The target is a carboxymuconolactone decarboxylase family protein from Methylophilus.

Target sequence: MTPRLAFWELSPELMASYTALNHQLEKSTLGKPFIELINLRVSHINGCAYCLGIHAKSLRAAGESNSRIDQLGGWQVSDQYTEKERAALAWTDAVTNIVTSGTPDDVFNALKTHFTDQEISDLTFAIITMNALNRLGISMRK

Starting Fv, numbered sequentially along each chain: VH: QVQLVQSGAEVRKPGASVKVSCKASGDTYGDLDISWVRQAPGQGLEWMGGIYHLFDMKNYAQAFQGRVTITANESTSTAYMELSSLRSEDTAIYYCAREEYKVDAFLYWGAGTLVTVSS VL: DIQMTQSPSTLSASIGDRVTITCRASEGIDDYLAWYQQKPGKAPKLLIYKASSLQSGAPSRFSGSGSGTDFTLTISSLQPDDFATYYCQQSFALPYTFGGGTKLEIK

Modelled complex:
């Protein structure tokens, strides 16, 4: 399958900026495995097949269980996730679906029990960045 | 256990290009982030750039911007570094190296590829 | 770009000596600092990661310390195998940068 455009070759300086941003996100106290879980959830919502493959593979390499990876699409009714993870997943869904969700106050406030203000900011950047990369991947048929 | 196997030594004339390969073997799952580091004779280590698994995202050191192209083929687990407009100063050993996320450092190194640029 | 200033550039020492090599970053890099050992004709080898963590297989006589901008590699009692060139490298921000190296020679 051939992509519509090889955007990573055509816009190398723009891609370098995403590389630098992603590098900084990986230093967050949230931790790379946690961010990869969020990235997988964003990719499920947006339907980015390429990103789903990458993030599921990354989570398995980091020791994530198959049941947690497989059940992520049903996280709301699964017993596989902690309250901290549920708060982050709810925020992930709200930010990804921002046009319809409006990012409700109760969803945002639930984060404060589990995360510092900096971690909430980092989480939001991670969600936004993965949404941007999903859009590139999907629109260009990567 | 990751192994990085590099292509053999190259000789080129000034103005030519050279393309060096780096095949990753062993663990081919997870993130494959490959960087290229060069070392001229008697000199220190110099990071040239890297390619990151997601979307083949790249970043290049400013000194090499416009002359270096780093690519990867996921199906063969091979990264490539191409350096164009070669000068005698580009005579060096070119290493590929891989970061390990838990370590935030280059844990795995290729043996190096000598590139000689001479008239 | 984050500049890494390594000193000394050359160090002469005897077997059994305590050796200290320093590395200074031009801006804060937290603990994203690695130390490599390189012998002639060989690829660099990771010794210390995250400023102070000893890599598996590295001798316990090697230790690293520091955070922010000032970092130190220490060899508690120099052995014949330790005569090599040592490099620091920051992994905090792209582009990655190395120190200029410290060549450790037999006195």
């Amino acid at each position: 399958m051939t992509p519509r455009l090889a955007f990573w070759e055509l816009s190398p300086e723009l891609m370098a900026s995403y590389t630098a941003l992603n590098h900084q996100l990986e230093k967050s106290t949230l931790g790379k495995p946690f961010i990869e879980l969020i990235n997988l959830r964003v990719s499920h919502i947006n339907g980015c097949a390429y990103c789903l493959g990458i993030h599921a593979k990354s989570l398995r390499a980091a020791g994530e269980s198959n049941s947690r990876i497989d059940q992520l699409g049903g996280w709301q009714v699964s017993d596989q996730y902690t309250e901290k993870e549920r708060a982050a997943l709810a925020w992930t869904d709200a930010v990804t679906n921002i046009v319809t969700s409006g990012t409700p106050d109760d969803v945002f406030n639930a984060l404060k029990t589990h995360f510092t203000d900096q971690e909430i900011s980092d989480l939001t950047f991670a969600i936004i960045t993965m949404n941007a990369l999903n859009r590139l991947g999907i629109s260009m048929r990567k | 256990q990751v192994q990085l196997v590099q292509s053999g030594a190259e000789v080129r004339k000034p103005g030519a290009s050279v393309k060096v390969s780096c095949k990753a073997s062993g663990d081919t799952y997870g993130d494959l982030d490959i960087s290229w580091v060069r070392q001229a004779p008697g000199q220190g280590l110099e990071w040239m750039g890297g390619i990151y698994h997601l979307f083949d995202m790249k970043n290049y050191a400013q000194a090499f911007q416009g002359r270096v192209t780093i690519t990867a083929n996921e199906s063969t687990s091979t990264a490539y570094m191409e350096l164009s407009s070669l000068r005698s100063e580009d005579t060096a050993i070119y290493y590929c190296a891989r970061e390990e996320y838990k370590v935030d450092a280059f844990l795995y190194w290729g043996a190096g590829t000598l590139v000689t640029v001479s008239s | 770009d984050i500049q890494m200033t390594q000193s000394p550039s050359t160090l002469s020492a005897s077997i059994g000596d305590r050796v200290t090599i320093t590395c200074r970053a031009s801006e804060g890099i937290d603990d994203y600092l690695a130390w490599y050992q390189q012998k002639p004709g060989k690829a660099p080898k990771l010794l210390i990661y995250k400023a102070s963590s000893l890599q598996s297989g590295a001798p316990s006589r090697f230790s690293g310390s520091g955070s922010g901008t000032d970092f130190t590699l220490t060899i508690s009692s120099l052995q014949p195998d330790d005569f090599a060139t040592y490099y620091c490298q920051q992994s905090f921000a792209l582009p990655y940068t190395f120190g200029g190296g410290t060549k450790l020679e037999i006195k």

All structures and effects on binding here are computed predictions, not measurements.

## Mutant 1

With VH D31E, VH K58R and VL F92L, predicted binding was essentially unchanged. VH E31 kept the salt bridge to target K32 and added a hydrogen bond to S58, while VH R58 lost the backbone hydrogen bond to target T19. VL L92 preserved the backbone bond to target Q24. The starting design remained the incumbent.

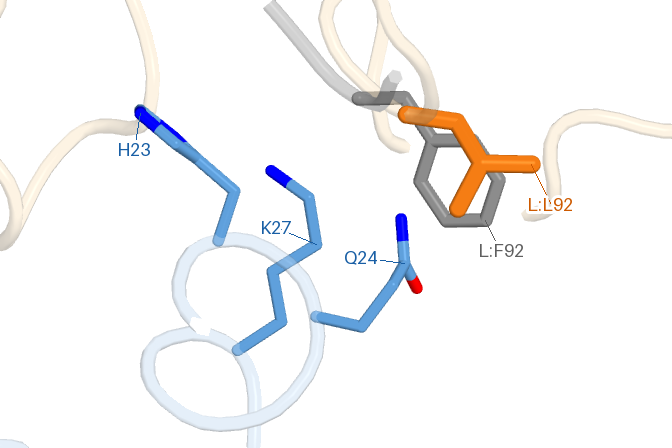
VL F92L near target H23, Q24 and K27, with the old side chain gray, the new one orange and target residues blue. Only one of the repeated predictions is pictured each time, with dashes for its possible hydrogen bonds; a bond that most other predictions lack is treated as absent in the text.

## Mutant 2

VH F55I and VL Y32D gave a far weaker predicted binder. VH F55 had nestled among target F7, Y50, C51, L133, G137 and K142, and VL Y32 had rested against target K27. The mutant could not be placed reliably, so the cost of losing either ring remained unclear.

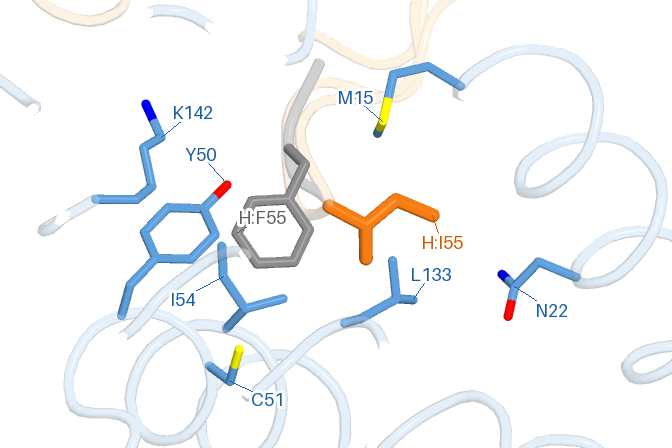
VH F55I laid onto the incumbent's pose, near target Y50, C51, L133 and K142.

## Mutant 3

VH D56W with VH K58T tended to leave modelled binding alone. Like the aspartate, VH W56 only grazed target W8 despite its bulk. VH T58 kept the bond to target T19, which ran through backbone and needed no lysine.

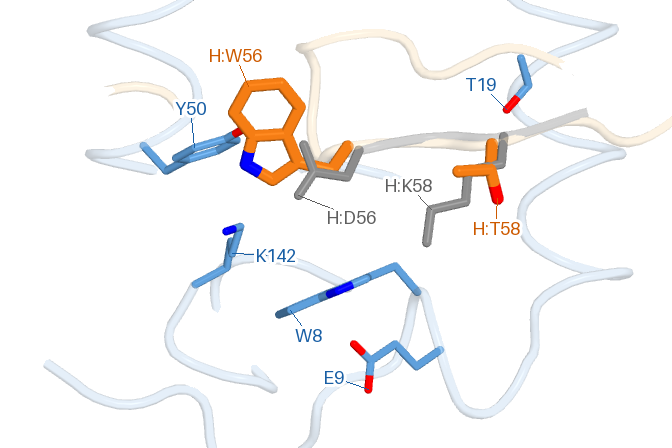
VH K58T and D56W near target W8, T19 and Y50.

## Mutant 4

For VH L54D and VL Y32R, the prediction was worse. VH L54 had lain against target I54 and H55. The aspartate hydrogen-bonded to target N22 but sat close to E26 and E36, where repulsion plausibly outweighed the new bond from VL R32 to the target K27 backbone.

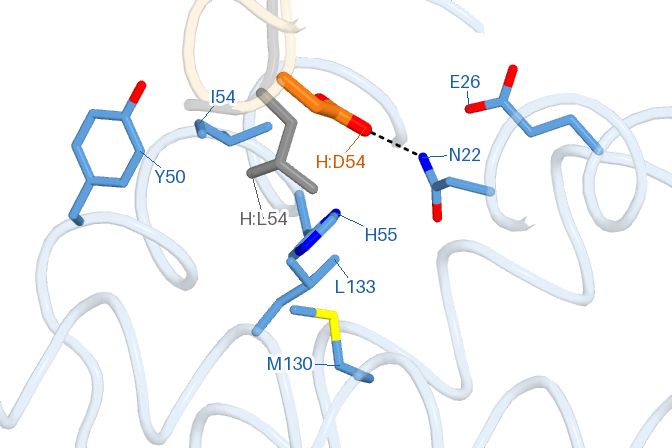
VH L54D near target N22, E26, I54 and H55.

## Mutant 5

Under VH Y101A and VL L94Y, the predicted interaction was strongly disfavoured. Truncating VH Y101 removed its contact with target K32 and P33. VL Y94 retained target T19 and H23 and added A20, making the missing CDR-H3 ring the likelier cause, though neither mutation was tested alone.

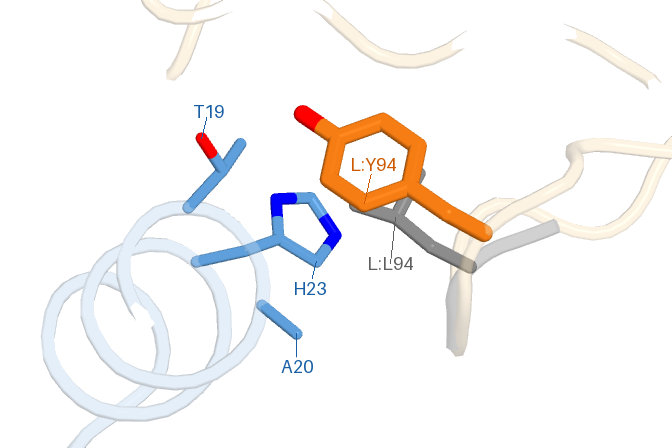
VL L94Y near target T19, A20 and H23.

## Mutant 6

VL D30R and VL Y32F produced a stronger predicted binder. VL D30 had made no lasting contact, whereas the arginine hydrogen-bonded to the target K27 backbone. VL F32 still lay against that lysine without the hydroxyl, and VH E99 and D104 gained salt bridges to it. This fuller engagement of K27 may explain the gain. The mutant became the incumbent.

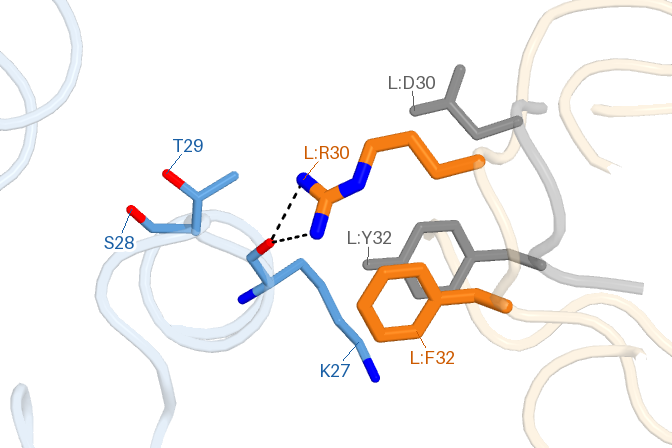
VL Y32F and D30R near target K27, S28 and T29.

## Mutant 7

VH M57R with VH E99G tended to worsen modelled binding. VH M57 had touched target M15, Y18, T19 and L133; arginine reached N22 but lost Y18 and L133, probably suiting this largely nonpolar patch less well. VH G99 also gave up the salt bridge to target K27.

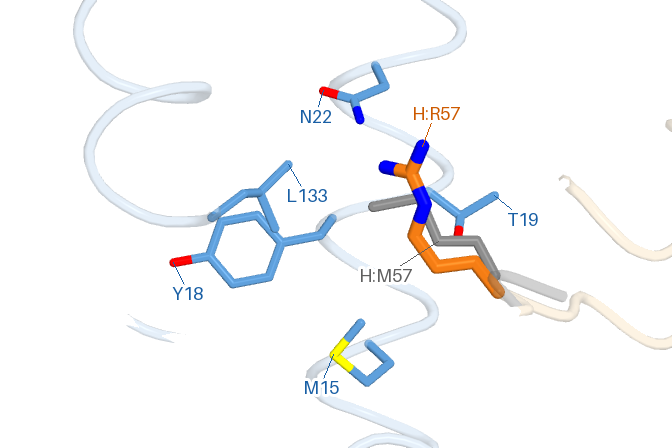
VH M57R near target M15, Y18, T19, N22 and L133.

## Mutant 8

For VH F55Y and VH D56N, the prediction was no real difference. VH Y55 kept most of the phenylalanine's contacts, traded target C51 for M15, and hydrogen-bonded to the backbone of L133 and G137. The pocket apparently accommodated a hydroxyl. VH N56, like the aspartate, only brushed target Y50. Neither mutation was kept.

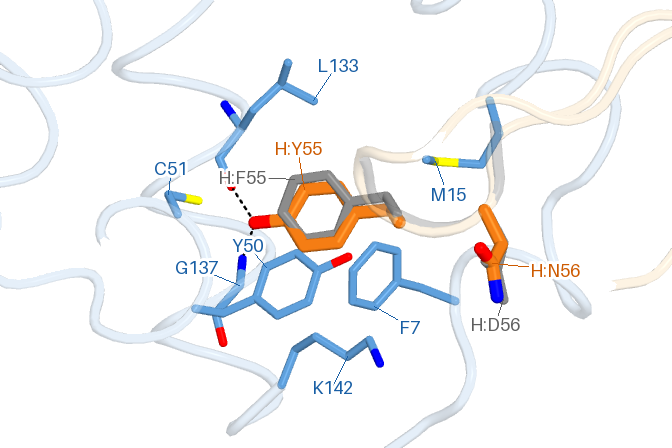
VH F55Y and D56N near target F7, Y50, L133 and G137.

## Mutant 9

With VH D56F and VL A93S, the predicted interaction was favoured. VH F56 settled against target W8, which neither aspartate nor the larger tryptophan had done. VL S93 stayed as peripheral as the alanine. Elsewhere, VH Y29 regained target K57 and VL F92 lost its bond to target Q24. The W8 contact was a plausible but unisolated contributor, and both mutations entered the incumbent.

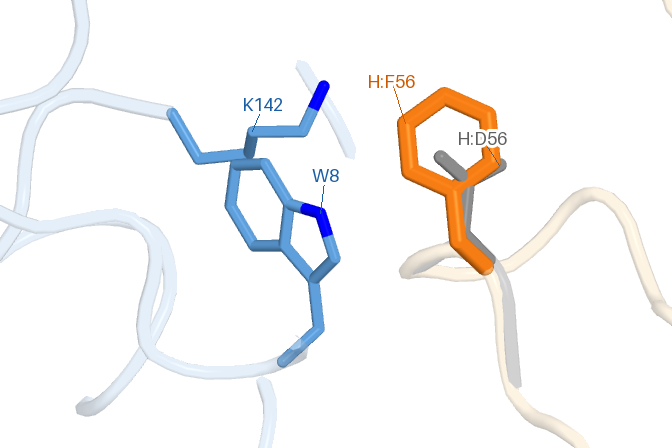
VH D56F near target W8 and K142.

## Mutant 10

VH N59A, Y101F and V103E together gave a stronger predicted binder. VH Y101 had contacted target K32 and A62; phenylalanine kept these, including the backbone bond to K32, and extended to P33, E36 and S58. Shedding the hydroxyl may have let the ring seat more fully. VH A59 only skimmed target T19, and VH E103, like the valine, found no steady partner. Framework VH E74 gained a salt bridge to target K142, and VL R30 reached target T29. All three mutations were carried forward.

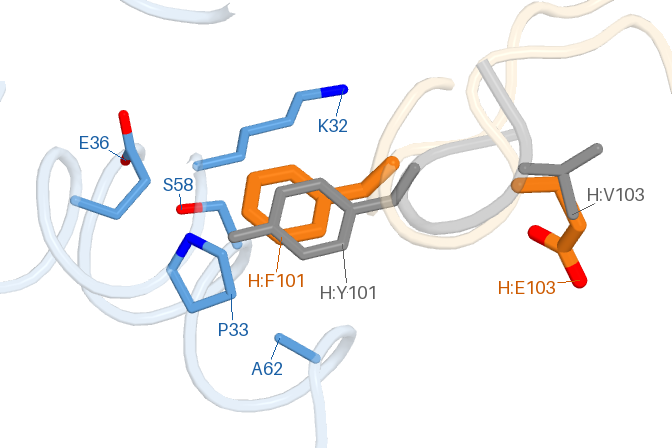
VH Y101F and V103E near target K32, P33, E36, S58 and A62.

## Mutant 11

VH F101L with VL F92Y tended to weaken modelled binding. VH L101 lost target E36, S58 and the backbone bond to K32, suggesting that hydrophobicity alone could not replace the ring. VL Y92 stayed against target K27 and added a backbone bond to H23.

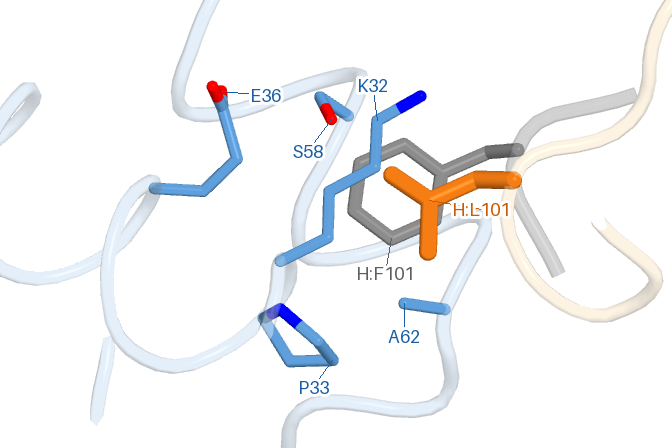
VH F101L near target K32, P33, E36, S58 and A62.

## Mutant 12

For VH Y29K, VH F101H and VL Y96R, the prediction was far worse. VH K29 largely let go of target K57, S58 and A61, and the smaller, polar VH H101 retained only target K32. VL R96 hydrogen-bonded to target H23, where the tyrosine had rested, but brought positive charge near K27. Any of these could have contributed.

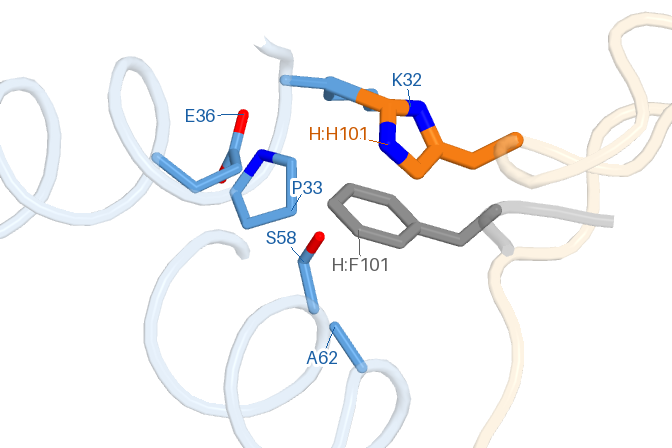
VH F101H near target K32, P33, E36, S58 and A62.

## Mutant 13

Under VH F55Q and VH F56Q, the predicted interaction was disfavoured. VH Q55 kept the backbone bond to target Y50 and added one to the L133 backbone, but lost C51, G137 and K142. VH Q56 still touched target W8. Since tyrosine had been tolerated at VH 55, poorer filling of the pocket seemed a likelier cause than a polar group as such.

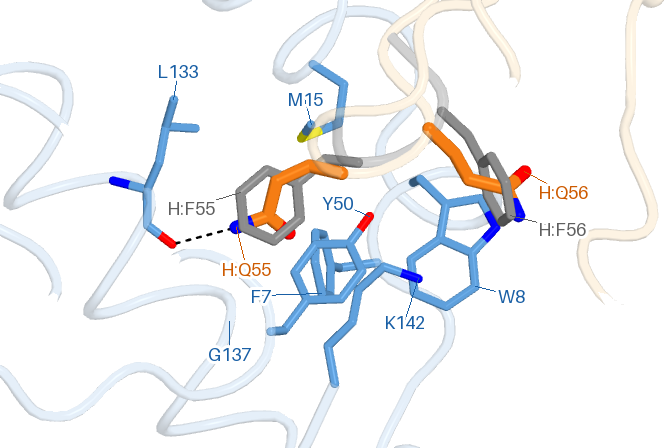
VH F55Q and F56Q near target F7, W8, Y50 and L133.

## Mutant 14

VL F92K and VL L94H gave a predicted binder neither stronger nor weaker. VL K92 exchanged contact with target K27 for a backbone bond to H23, and VL H94 lay against target H23 as leucine had. Both positions appeared permissive, and the incumbent stood.

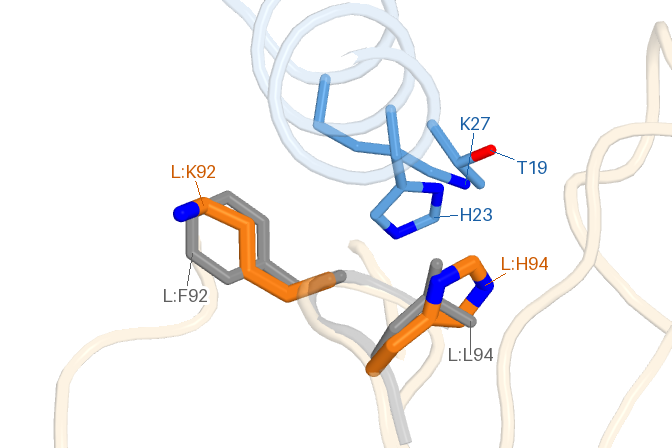
VL F92K and L94H near target T19, H23 and K27.

## Mutant 15

VH F56A with VL Y96R tended to worsen modelled binding. VH A56 still touched target W8, though with less surface to offer. VL R96 traded contact with target H23 for a salt bridge to E26, while VH D104 lost its bridge to target K27. Both mutants carrying this arginine had fared worse, hinting that it disturbed the K27 region.

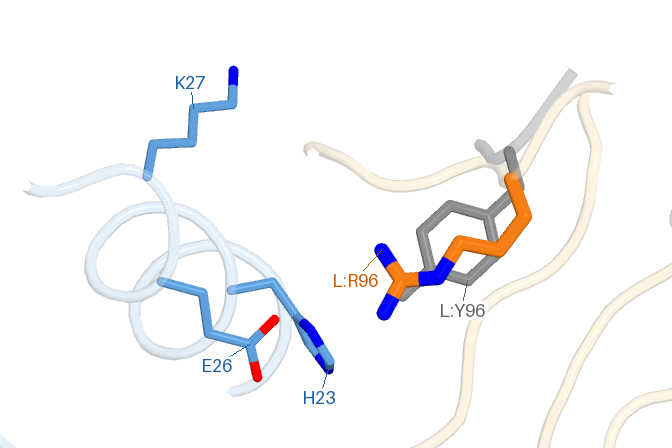
VL Y96R near target H23, E26 and K27.

## The resulting design

Mutant 10 was the best overall, with a confidently modelled interface and far better predicted binding than the start. It carried VH D56F, N59A, Y101F and V103E, and VL D30R, Y32F and A93S.

Final sequences: VH: QVQLVQSGAEVRKPGASVKVSCKASGDTYGDLDISWVRQAPGQGLEWMGGIYHLFFMKAYAQAFQGRVTITANESTSTAYMELSSLRSEDTAIYYCAREEFKEDAFLYWGAGTLVTVSS VL: DIQMTQSPSTLSASIGDRVTITCRASEGIRDFLAWYQQKPGKAPKLLIYKASSLQSGAPSRFSGSGSGTDFTLTISSLQPDDFATYYCQQSFSLPYTFGGGTKLEIK

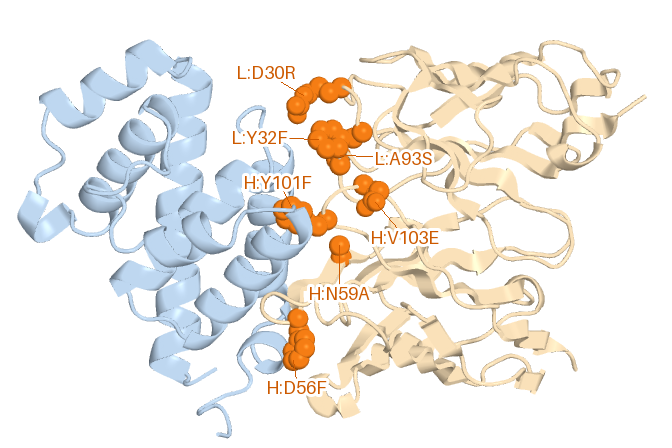
The final complex, with the target pale blue, the binder pale orange and side chains that differ from the start as orange spheres.

## What the target wants

Mutations always came in groups, so preferences at single positions were inferred. The predictions favoured phenylalanine or tyrosine at VH 55, in the pocket around target F7, Y50 and L133, flanked by nonpolar VH L54, F56 and M57. They also favoured phenylalanine at VH 101, spanning target K32 to A62, and tyrosine at VH 29, against target K57.

Target K27 was best served by VL R30 at its backbone, a ring at VL 32 alongside it and acidic VH D104 at its charge, with VL Y96 on nearby target H23. VH 58 and VL 92 tolerated varied side chains, and VL 94 accepted histidine.

The predictions argued against smaller side chains at VH 55 or 101, acid at VH 54, and positive charge at VH 29, VH 57 or VL 96. New hydrogen bonds or salt bridges did not rescue mutants that gave up the main hydrophobic contacts.